# Design review: a minibinder for a ClbS/DfsB family protein

The target is a ClbS/DfsB family four-helix bundle protein from Chloroflexota, possibly one domain of a longer chain. Its site spans several helices and neighboring loops, and the binder is a 63-residue minibinder with two helices and an N-terminal loop. All structures here are computed, so every effect on binding is a prediction rather than a measurement.

Target sequence: MSEFVNKEELLRRLDESYRQLRELLTRILPQKTMEAGVEGTWSVKDILAHLIGWQQFALMELQAAFSRQPRPSAPADVDLFNAQQVEANRTFPYDVVLGNWRQSVQSIIDAVNSIPDGEFMPNSKLQQWLGETINDTLANNTYEHWDEHRVIIEAWLAGA

Starting binder: EEDFGKITLSSLINMFAFLLQIYAAIEKNPDGDKETAEEEKEMFMEMLQVFLPLLEEFLKQQQ

The two are predicted to dock like this:
């Protein structure tokens, strides 16, 4: 059963969750940003790389609809996709990965802002194309995902 | 265009950078596990096939 979430509420959820994670990240000492063991073997940088991957996939899903393309399939091997995202960013400095994460978030917010308000209404053409609500297309790979890893990072900081 | 939404230049740049990072990671790692390397290439190709029409739609929306 899909929750009704209009454009302004989706933008509010994205903004609030982003701000909370962004604020938490400012409290991490520079020398600890690549320290392994925050989540399994992952550092904070690895978590951000992981978030970027799923954000870019969610953006691809939304933008495929903008171009009237079939919705792309999710990666069949989630663990492989996650490992690939971490590996793709292995040699980048933390500040580069952080910047890429923020740019990816902004691209998603811009994409949502560009959607006419009427497309958020039940049974809109866009939501019929997606096969679900715009919120459901984005939530698991954006604000819910940011909140999940924020809690993990908070716990790590508290025990460090 | 005001159909479903707009594809911006910045989102295309971010997507292209994302794809380049994936490609570079595949190319840099020795092919010690063929099955894993093949799966990585397949995921990359699927994403590339999504990206190319997005670029085309961006150019259309600039008209």
């Amino acid at each position: 059963m899909s929750e009704f979430v209009n454009k302004e509420e989706l933008l509010r959820r994205l903004d609030e969750s982003y701000r909370q994670l962004r604020e938490l990240l400012t409290r991490i000492l520079p020398q600890k940003t690549m320290e392994a063991g925050v989540e399994g073997t992952w550092s904070v940088k690895d978590i951000l790389a992981h978030l970027i991957g799923w954000q870019q996939f969610a953006l691809m899903e939304l933008q495929a609809a903008f171009s009237r393309q079939p919705r792309p399939s999710a990666p069949a091997d989630v663990d492989l996709f996650n490992a690939q995202q971490v590996e793709a960013n292995r040699t980048f400095p933390y500040d580069v990965v952080l910047g890429n994460w923020r740019q990816s978030v902004q691209s998603i917010i811009d994409a949502v802002n560009s959607i006419p308000d009427g497309e958020f209404m039940p049974n809109s053409k866009l939501q019929q194309w997606l096969g679900e609500t715009i919120n459901d297309t984005l939530a698991n790979n954006t604000y819910e995902h940011w909140d999940e890893h924020r809690v993990i990072i908070e716990a790590w900081l508290a025990g460090a | 265009e005001e159909d479903f939404g707009k594809i911006t230049l910045s989102s295309l740049i971010n997507m292209f950078a994302f794809l380049l990072q994936i490609y570079a990671a595949i190319e840099k790692n020795p092919d010690g596990d063929k099955e894993t390397a093949e799966e990585e290439k397949e995921m990359f190709m699927e994403m590339l096939q999504v990206f190319l029409p997005l670029l085309e739609e961006f150019l259309k929306q600039q008209q």

Each step edits the best design so far, and edits carry forward only where stated.

## 1. E2Q+F18E

Binder E2 has no steady contact, while F18 rests against target G53, Q56 and Q85. With these edits, predicted binding suffers greatly. E18 hydrogen-bonds to target Q85 but loses the ring's packing, probably a poor trade. Q2 meets target P116.

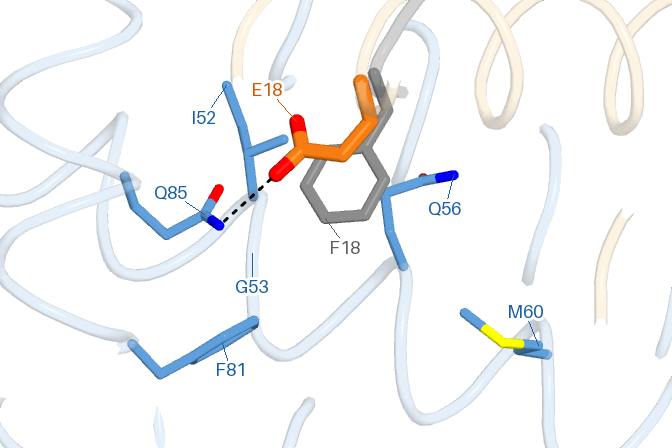
F18E near target G53, Q56 and Q85, with the old side chain gray, the new one orange and target residues blue. Here and below, any dashes link polar atoms that lie close in one sampled model; a bond that most other predictions lack is treated as absent in the text.

## 2. G5I+L19Y

Binder G5, in the loop, grazes target F66, S114 and I115; L19, on helix 1, grazes target M60. Predicted binding heads sharply downward. The variant has no reliable placement, so contacts cannot explain why.

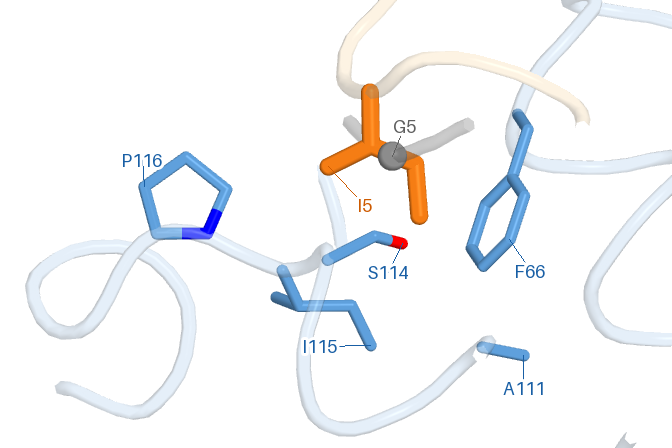
G5I near target F66, S114 and I115.

## 3. E2K+L19I

Binder E2 lacks a steady partner, and L19 only brushes target M60. Following these edits, the modeled complex is less stable. K2 skims target R19, and I19 holds no lasting contact. Binder F4, K6 and I7 each lose some packing, suggesting a displaced loop.

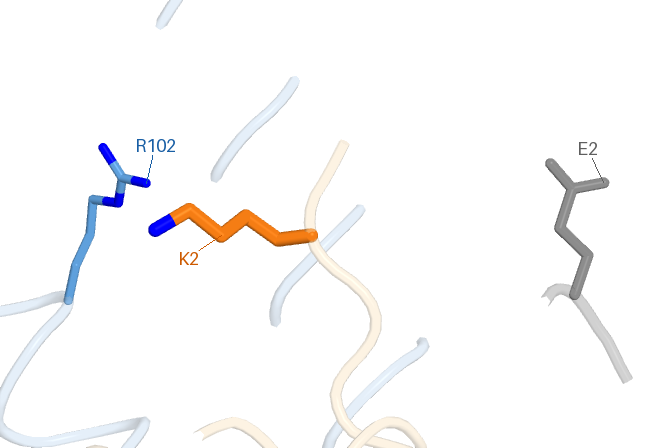
E2K near target R102, with the old binder overlaid on the new pose.

## 4. Q21Y+V50Y

Binder Q21 lies against target F92, and V50 against target M60 and P72. In this variant, the predicted bond with the target is far weaker than in the best design so far. No dependable pose emerges, leaving crowding by either ring as only a guess.

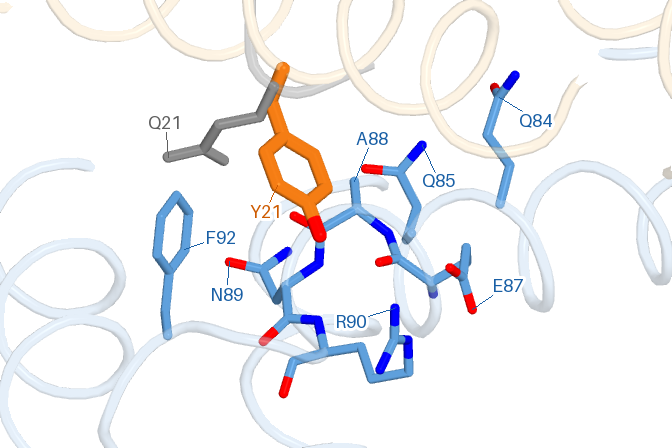
Q21Y near target A88, N89 and F92, with the variant overlaid on the earlier pose.

## 5. I22M+V50L

Binder I22, on helix 1, touches target Q84; V50, on helix 2, touches target M60 and P72. Checked computationally, the pair looks like an upgrade. M22 adds target F81 and Q85, and L50 adds target A64 and Q69. Longer nonpolar side chains probably fill the interface better, though neither edit is isolated. Both carry forward.

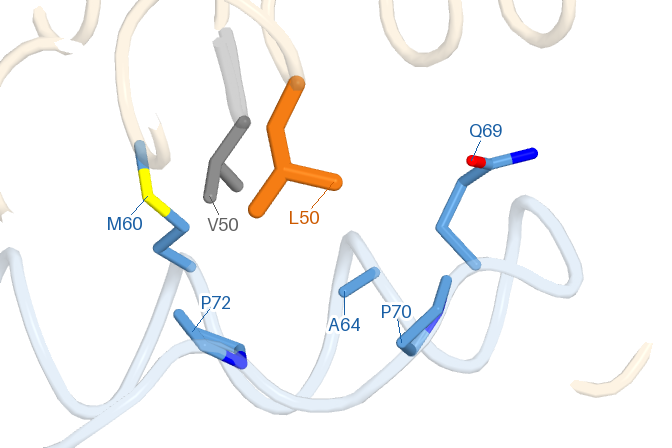
V50L among target M60, A64, Q69 and P72.

## 6. E2L+S11L

Binder E2 now makes a backbone hydrogen bond with target R68, near the like-charged E119; binder S11 hydrogen-bonds to target Q63. The variant's predicted association is strongly disfavored relative to the best design so far. L2 keeps its bond and meets target K125. L11 contacts target Q63 and S107, but that packing may not repay the lost hydroxyl.

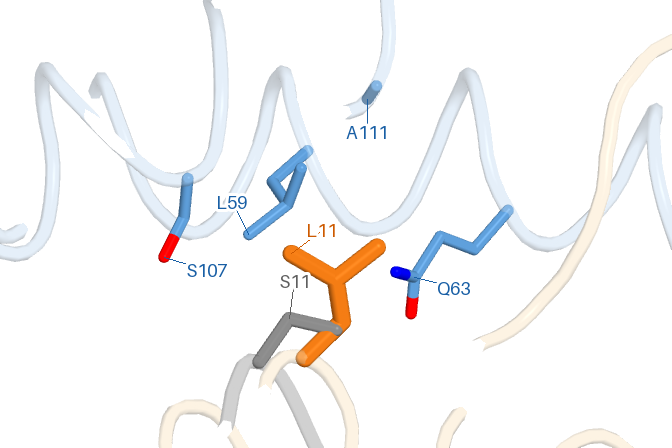
S11L near target L59, Q63 and S107.

## 7. F18L+E40F

Binder F18 covers target G53 and Q56, and E40 lies along target L80 and Q84. Here, predicted binding suffers badly. F40 keeps the same partners, while L18 loses target G53 and binder S11 loses its hydrogen bond. Leucine probably cannot cover the surface over a glycine as a flat ring does.

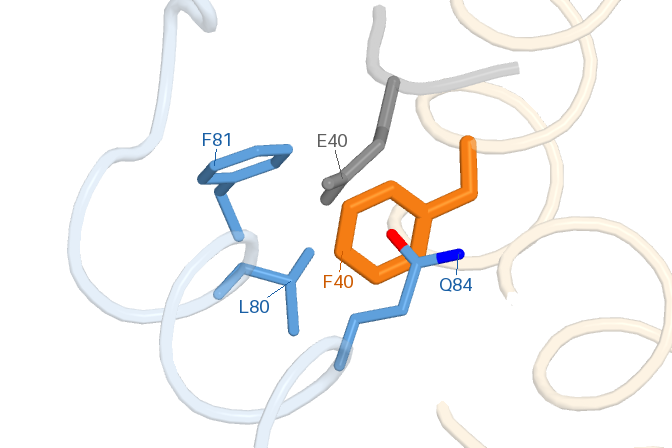
E40F near target L80, F81 and Q84.

## 8. G5N+P53N

Binder G5 brushes target F66, S114 and I115; P53, on helix 2, contacts target Q69. The predicted direction for binding is steeply downward. N53 gains a hydrogen bond to target Q69, and N5 grazes only target F66. Binder F4 loses target K125 and W129, which may outweigh the new bond.

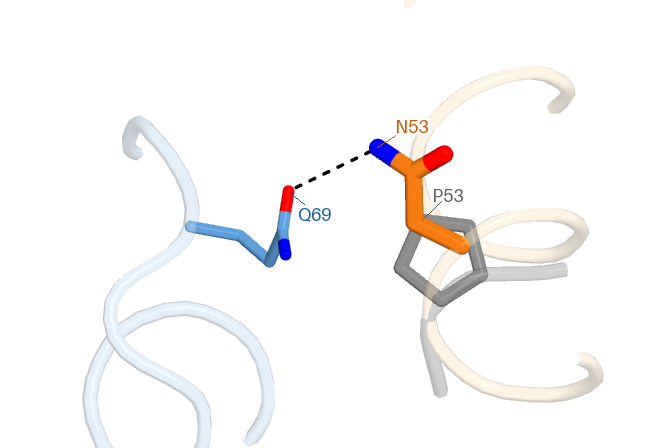
P53N beside target Q69.

## 9. F4A+I7E

Binder F4 nestles among target F66, R68, E119, K125, L126 and W129; binder I7 touches target Q63 and F66. Following these edits, the modeled complex is much less stable. A4 retains only target E119 and L126, and E7 hydrogen-bonds to target Q63 but leaves F66. The loop appears to lose its hydrophobic anchoring.

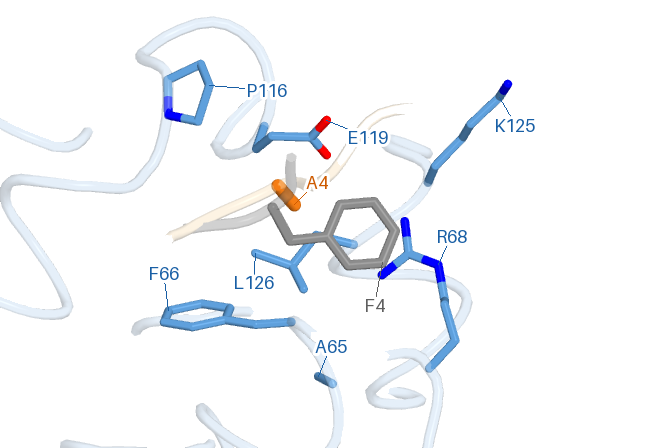
F4A among target F66, R68, E119, K125 and L126.

## 10. D3G+P53V

Binder D3 skims target P116, and P53 rests on target Q69. This variant's predicted hold is weaker than that of the best design so far. Both positions keep their contacts, which therefore explain little. Binder M15 loses target Q56 and L59, suggesting an indirect effect.

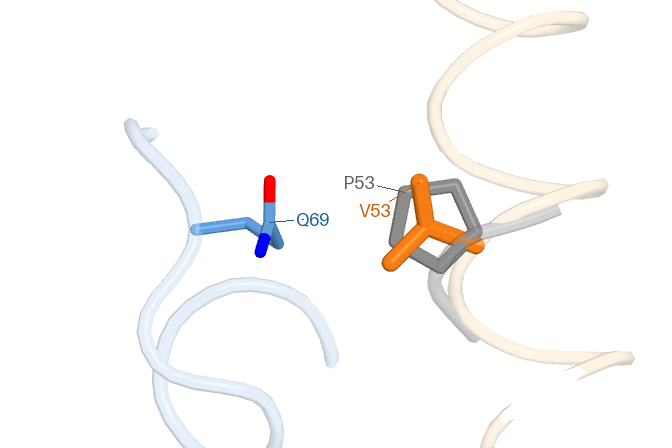
P53V beside target Q69.

## 11. G5M+E40Y

Binder G5 lightly touches target F66, S114 and I115, while E40 contacts target L80 and Q84. In the model, this looks like a downgrade. M5 packs against target F66, I115 and P116, bonding backbone to backbone with F66. Y40 adds target E87 and a backbone hydrogen bond with Q84. Binder K6 loses target S114, so loop rearrangement may cost more than these gains return.

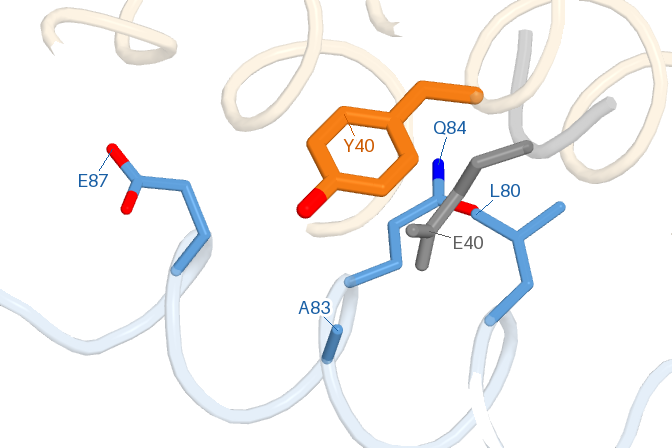
E40Y near target L80, Q84 and E87, with the old binder overlaid on the new pose.

## 12. S11V+L50Y

Binder S11 hydrogen-bonds to target Q63; L50 sits among target M60, A64, Q69 and P72. Predicted association is disfavored relative to the best design so far. Y50 keeps those partners and adds a backbone hydrogen bond with target Q69. V11 meets target L59, Q63 and S107, but the missing hydroxyl or tyrosine's bulk may be costly.

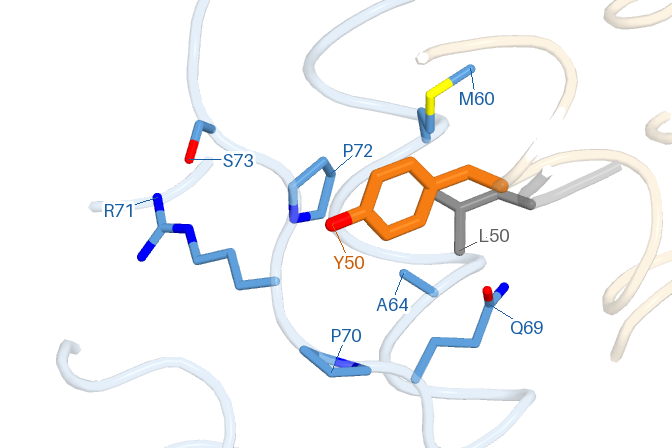
L50Y among target M60, A64, Q69 and P72.

## 13. I7Y+M22L

Binder I7 touches target Q63 and F66, and M22 reaches target F81, Q84 and Q85. With this pair, predicted binding suffers heavily. Y7 adds a hydrogen bond to target S67, but L22 scarcely reaches target Q84 and Q85. Looser packing there, or a crowded loop, may be responsible.

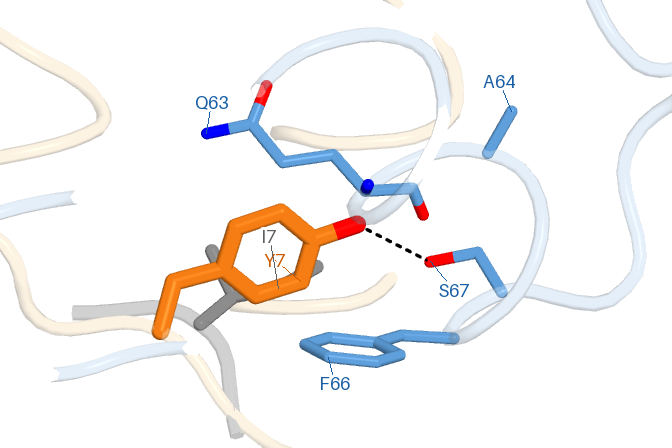
I7Y near target Q63, F66 and S67.

## 14. G5A+I26A

Binder G5 skims target F66, S114 and I115; I26, on helix 1, skims target Q84. Computed binding moves sharply downward. A5 presses closer to the same partners, and A26 remains marginal. Binder L50 loses target M60 and Q69, hinting at a wider shift that the local contacts do not explain.

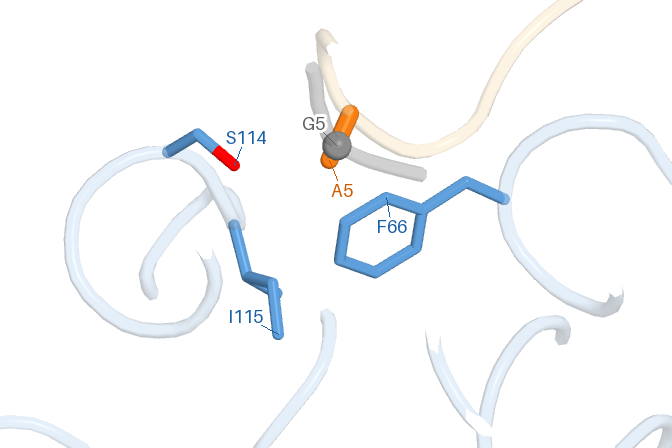
G5A near target F66, S114 and I115.

## 15. F18M+Q21M

Binder F18 lies over target G53 and Q56, and Q21 against target F92. After these edits, the modeled complex is far less stable. M21 adds target A88 and N89, but M18 loses target G53. Glutamate and leucine lose it too, suggesting that this spot needs a ring.

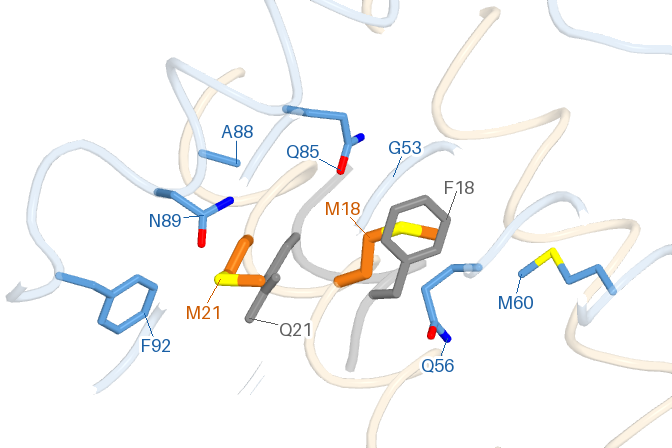
F18M+Q21M near target G53, Q56, A88, N89 and F92.

## 16. F18W+E46I

Binder F18 contacts target G53 and Q56; E46, on helix 2, grazes target S73. This variant's predicted bond with the target is stronger than in the best design so far. W18 keeps both partners, adds target F81 and Q85, and hydrogen-bonds to the latter. Binder Q21 also bonds to target N89. The broad indole with its NH donor is the likelier cause, since I46 has no steady contact, but the edits are not separated. Both carry forward.

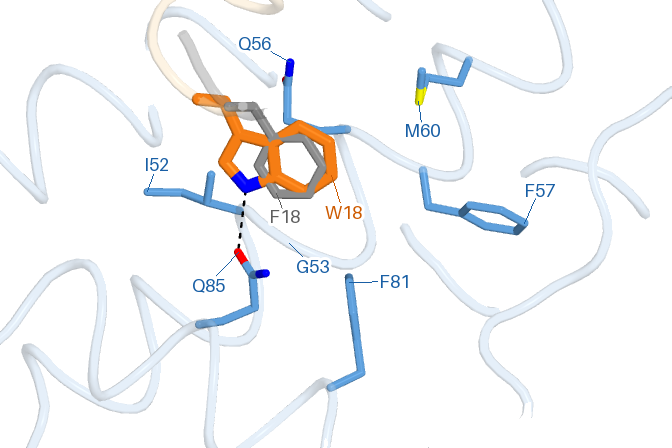
F18W among target G53, Q56, F81 and Q85.

## 17. A25V+M47F

Binder A25 touches target E87 and A88, and M47 touches target M60 and F81. Checked computationally, this looks like a wash. V25 adds target Q84 and F47 adds target F57, while binder E40 loses target Q84. The extra bulk seems tolerated without net benefit, and neither edit is kept.

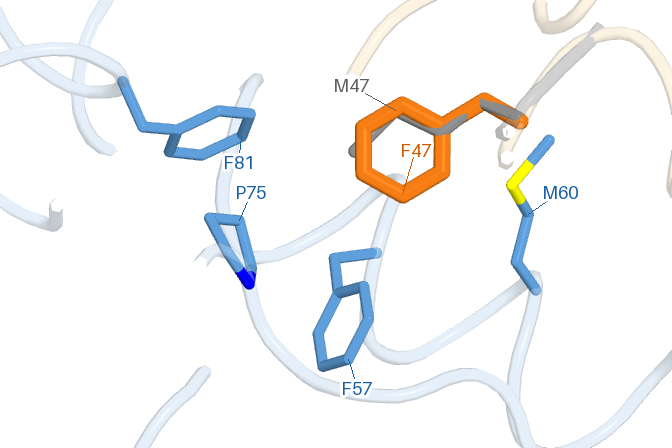
M47F near target F57, M60 and F81.

## 18. S11A+E40L

Binder S11 hydrogen-bonds to target Q63, and E40 rests along target L80 and Q84. Predicted association is strongly disfavored relative to the best design so far. A11 only brushes target S107, and L40 trades target L80 for F81. The lost hydrogen bond, common to every replacement of S11, probably contributes.

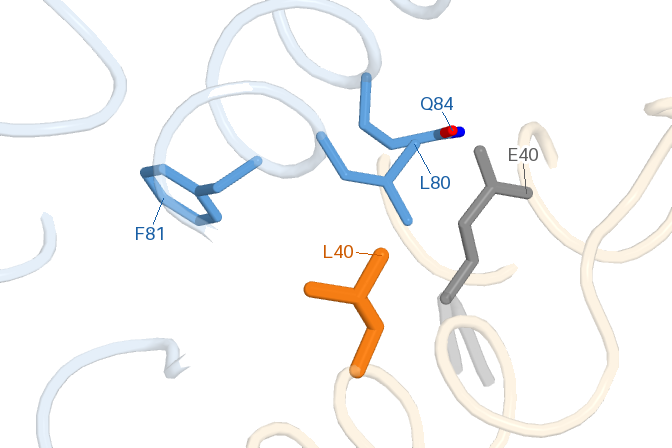
E40L near target L80, F81 and Q84.

## 19. F4W+G5E

Binder F4 occupies the patch around target F66, L126 and W129, while G5 grazes target F66, S114 and I115. With these edits, predicted binding suffers severely. E5 forms a salt bridge with target R68, but W4 exchanges target R68, K125 and W129 for S114 and P116. Binder K6 loses its backbone bond, again suggesting a dislodged loop.

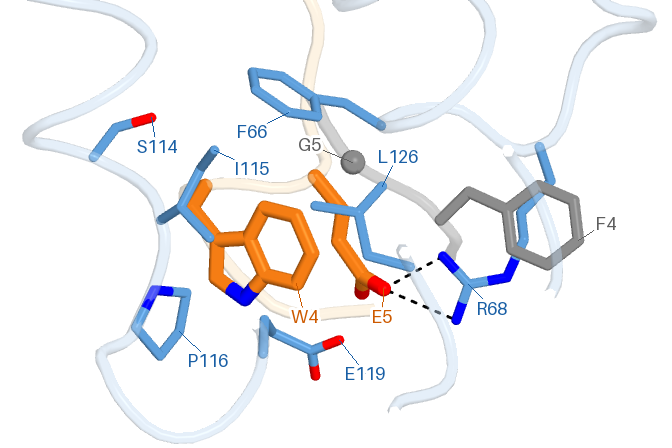
F4W+G5E near target F66, R68, S114 and L126, with the old binder overlaid on the new pose.

## The final design

The best design overall carries I22M+V50L and F18W+E46I. It is predicted to bind far better than the start, with a confidently modeled interface.

Final binder: EEDFGKITLSSLINMFAWLLQMYAAIEKNPDGDKETAEEEKEMFMIMLQLFLPLLEEFLKQQQ

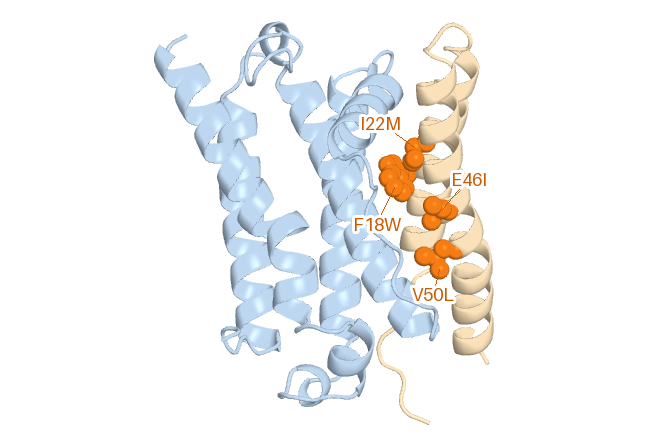
The final complex, with the target pale blue, the binder pale orange and side chains that differ from the start as orange spheres.

## What this target wants

The predictions favor a large aromatic at binder position 18, preferably tryptophan, covering target G53, Q56 and F81 and bonding to Q85. They favor leucine over valine or tyrosine at binder position 50, against target M60 and P72. Binder M15, M43 and M47 supply further nonpolar packing, while S11 and Q21 hydrogen-bond to target Q63 and N89. Binder M22 is retained but ends without a steady contact.

In the binder's loop, the predictions favor phenylalanine at 4, glycine at 5 and isoleucine at 7, with the K6 backbone bond to target S114 intact.

They disfavor nonaromatic residues at binder position 18, nonpolar replacements for S11, bulky hydrophobic or aromatic replacements for E40, and edits to G5 or P53, even when new contacts appear. Because every step pairs two edits, each single-position preference remains an inference.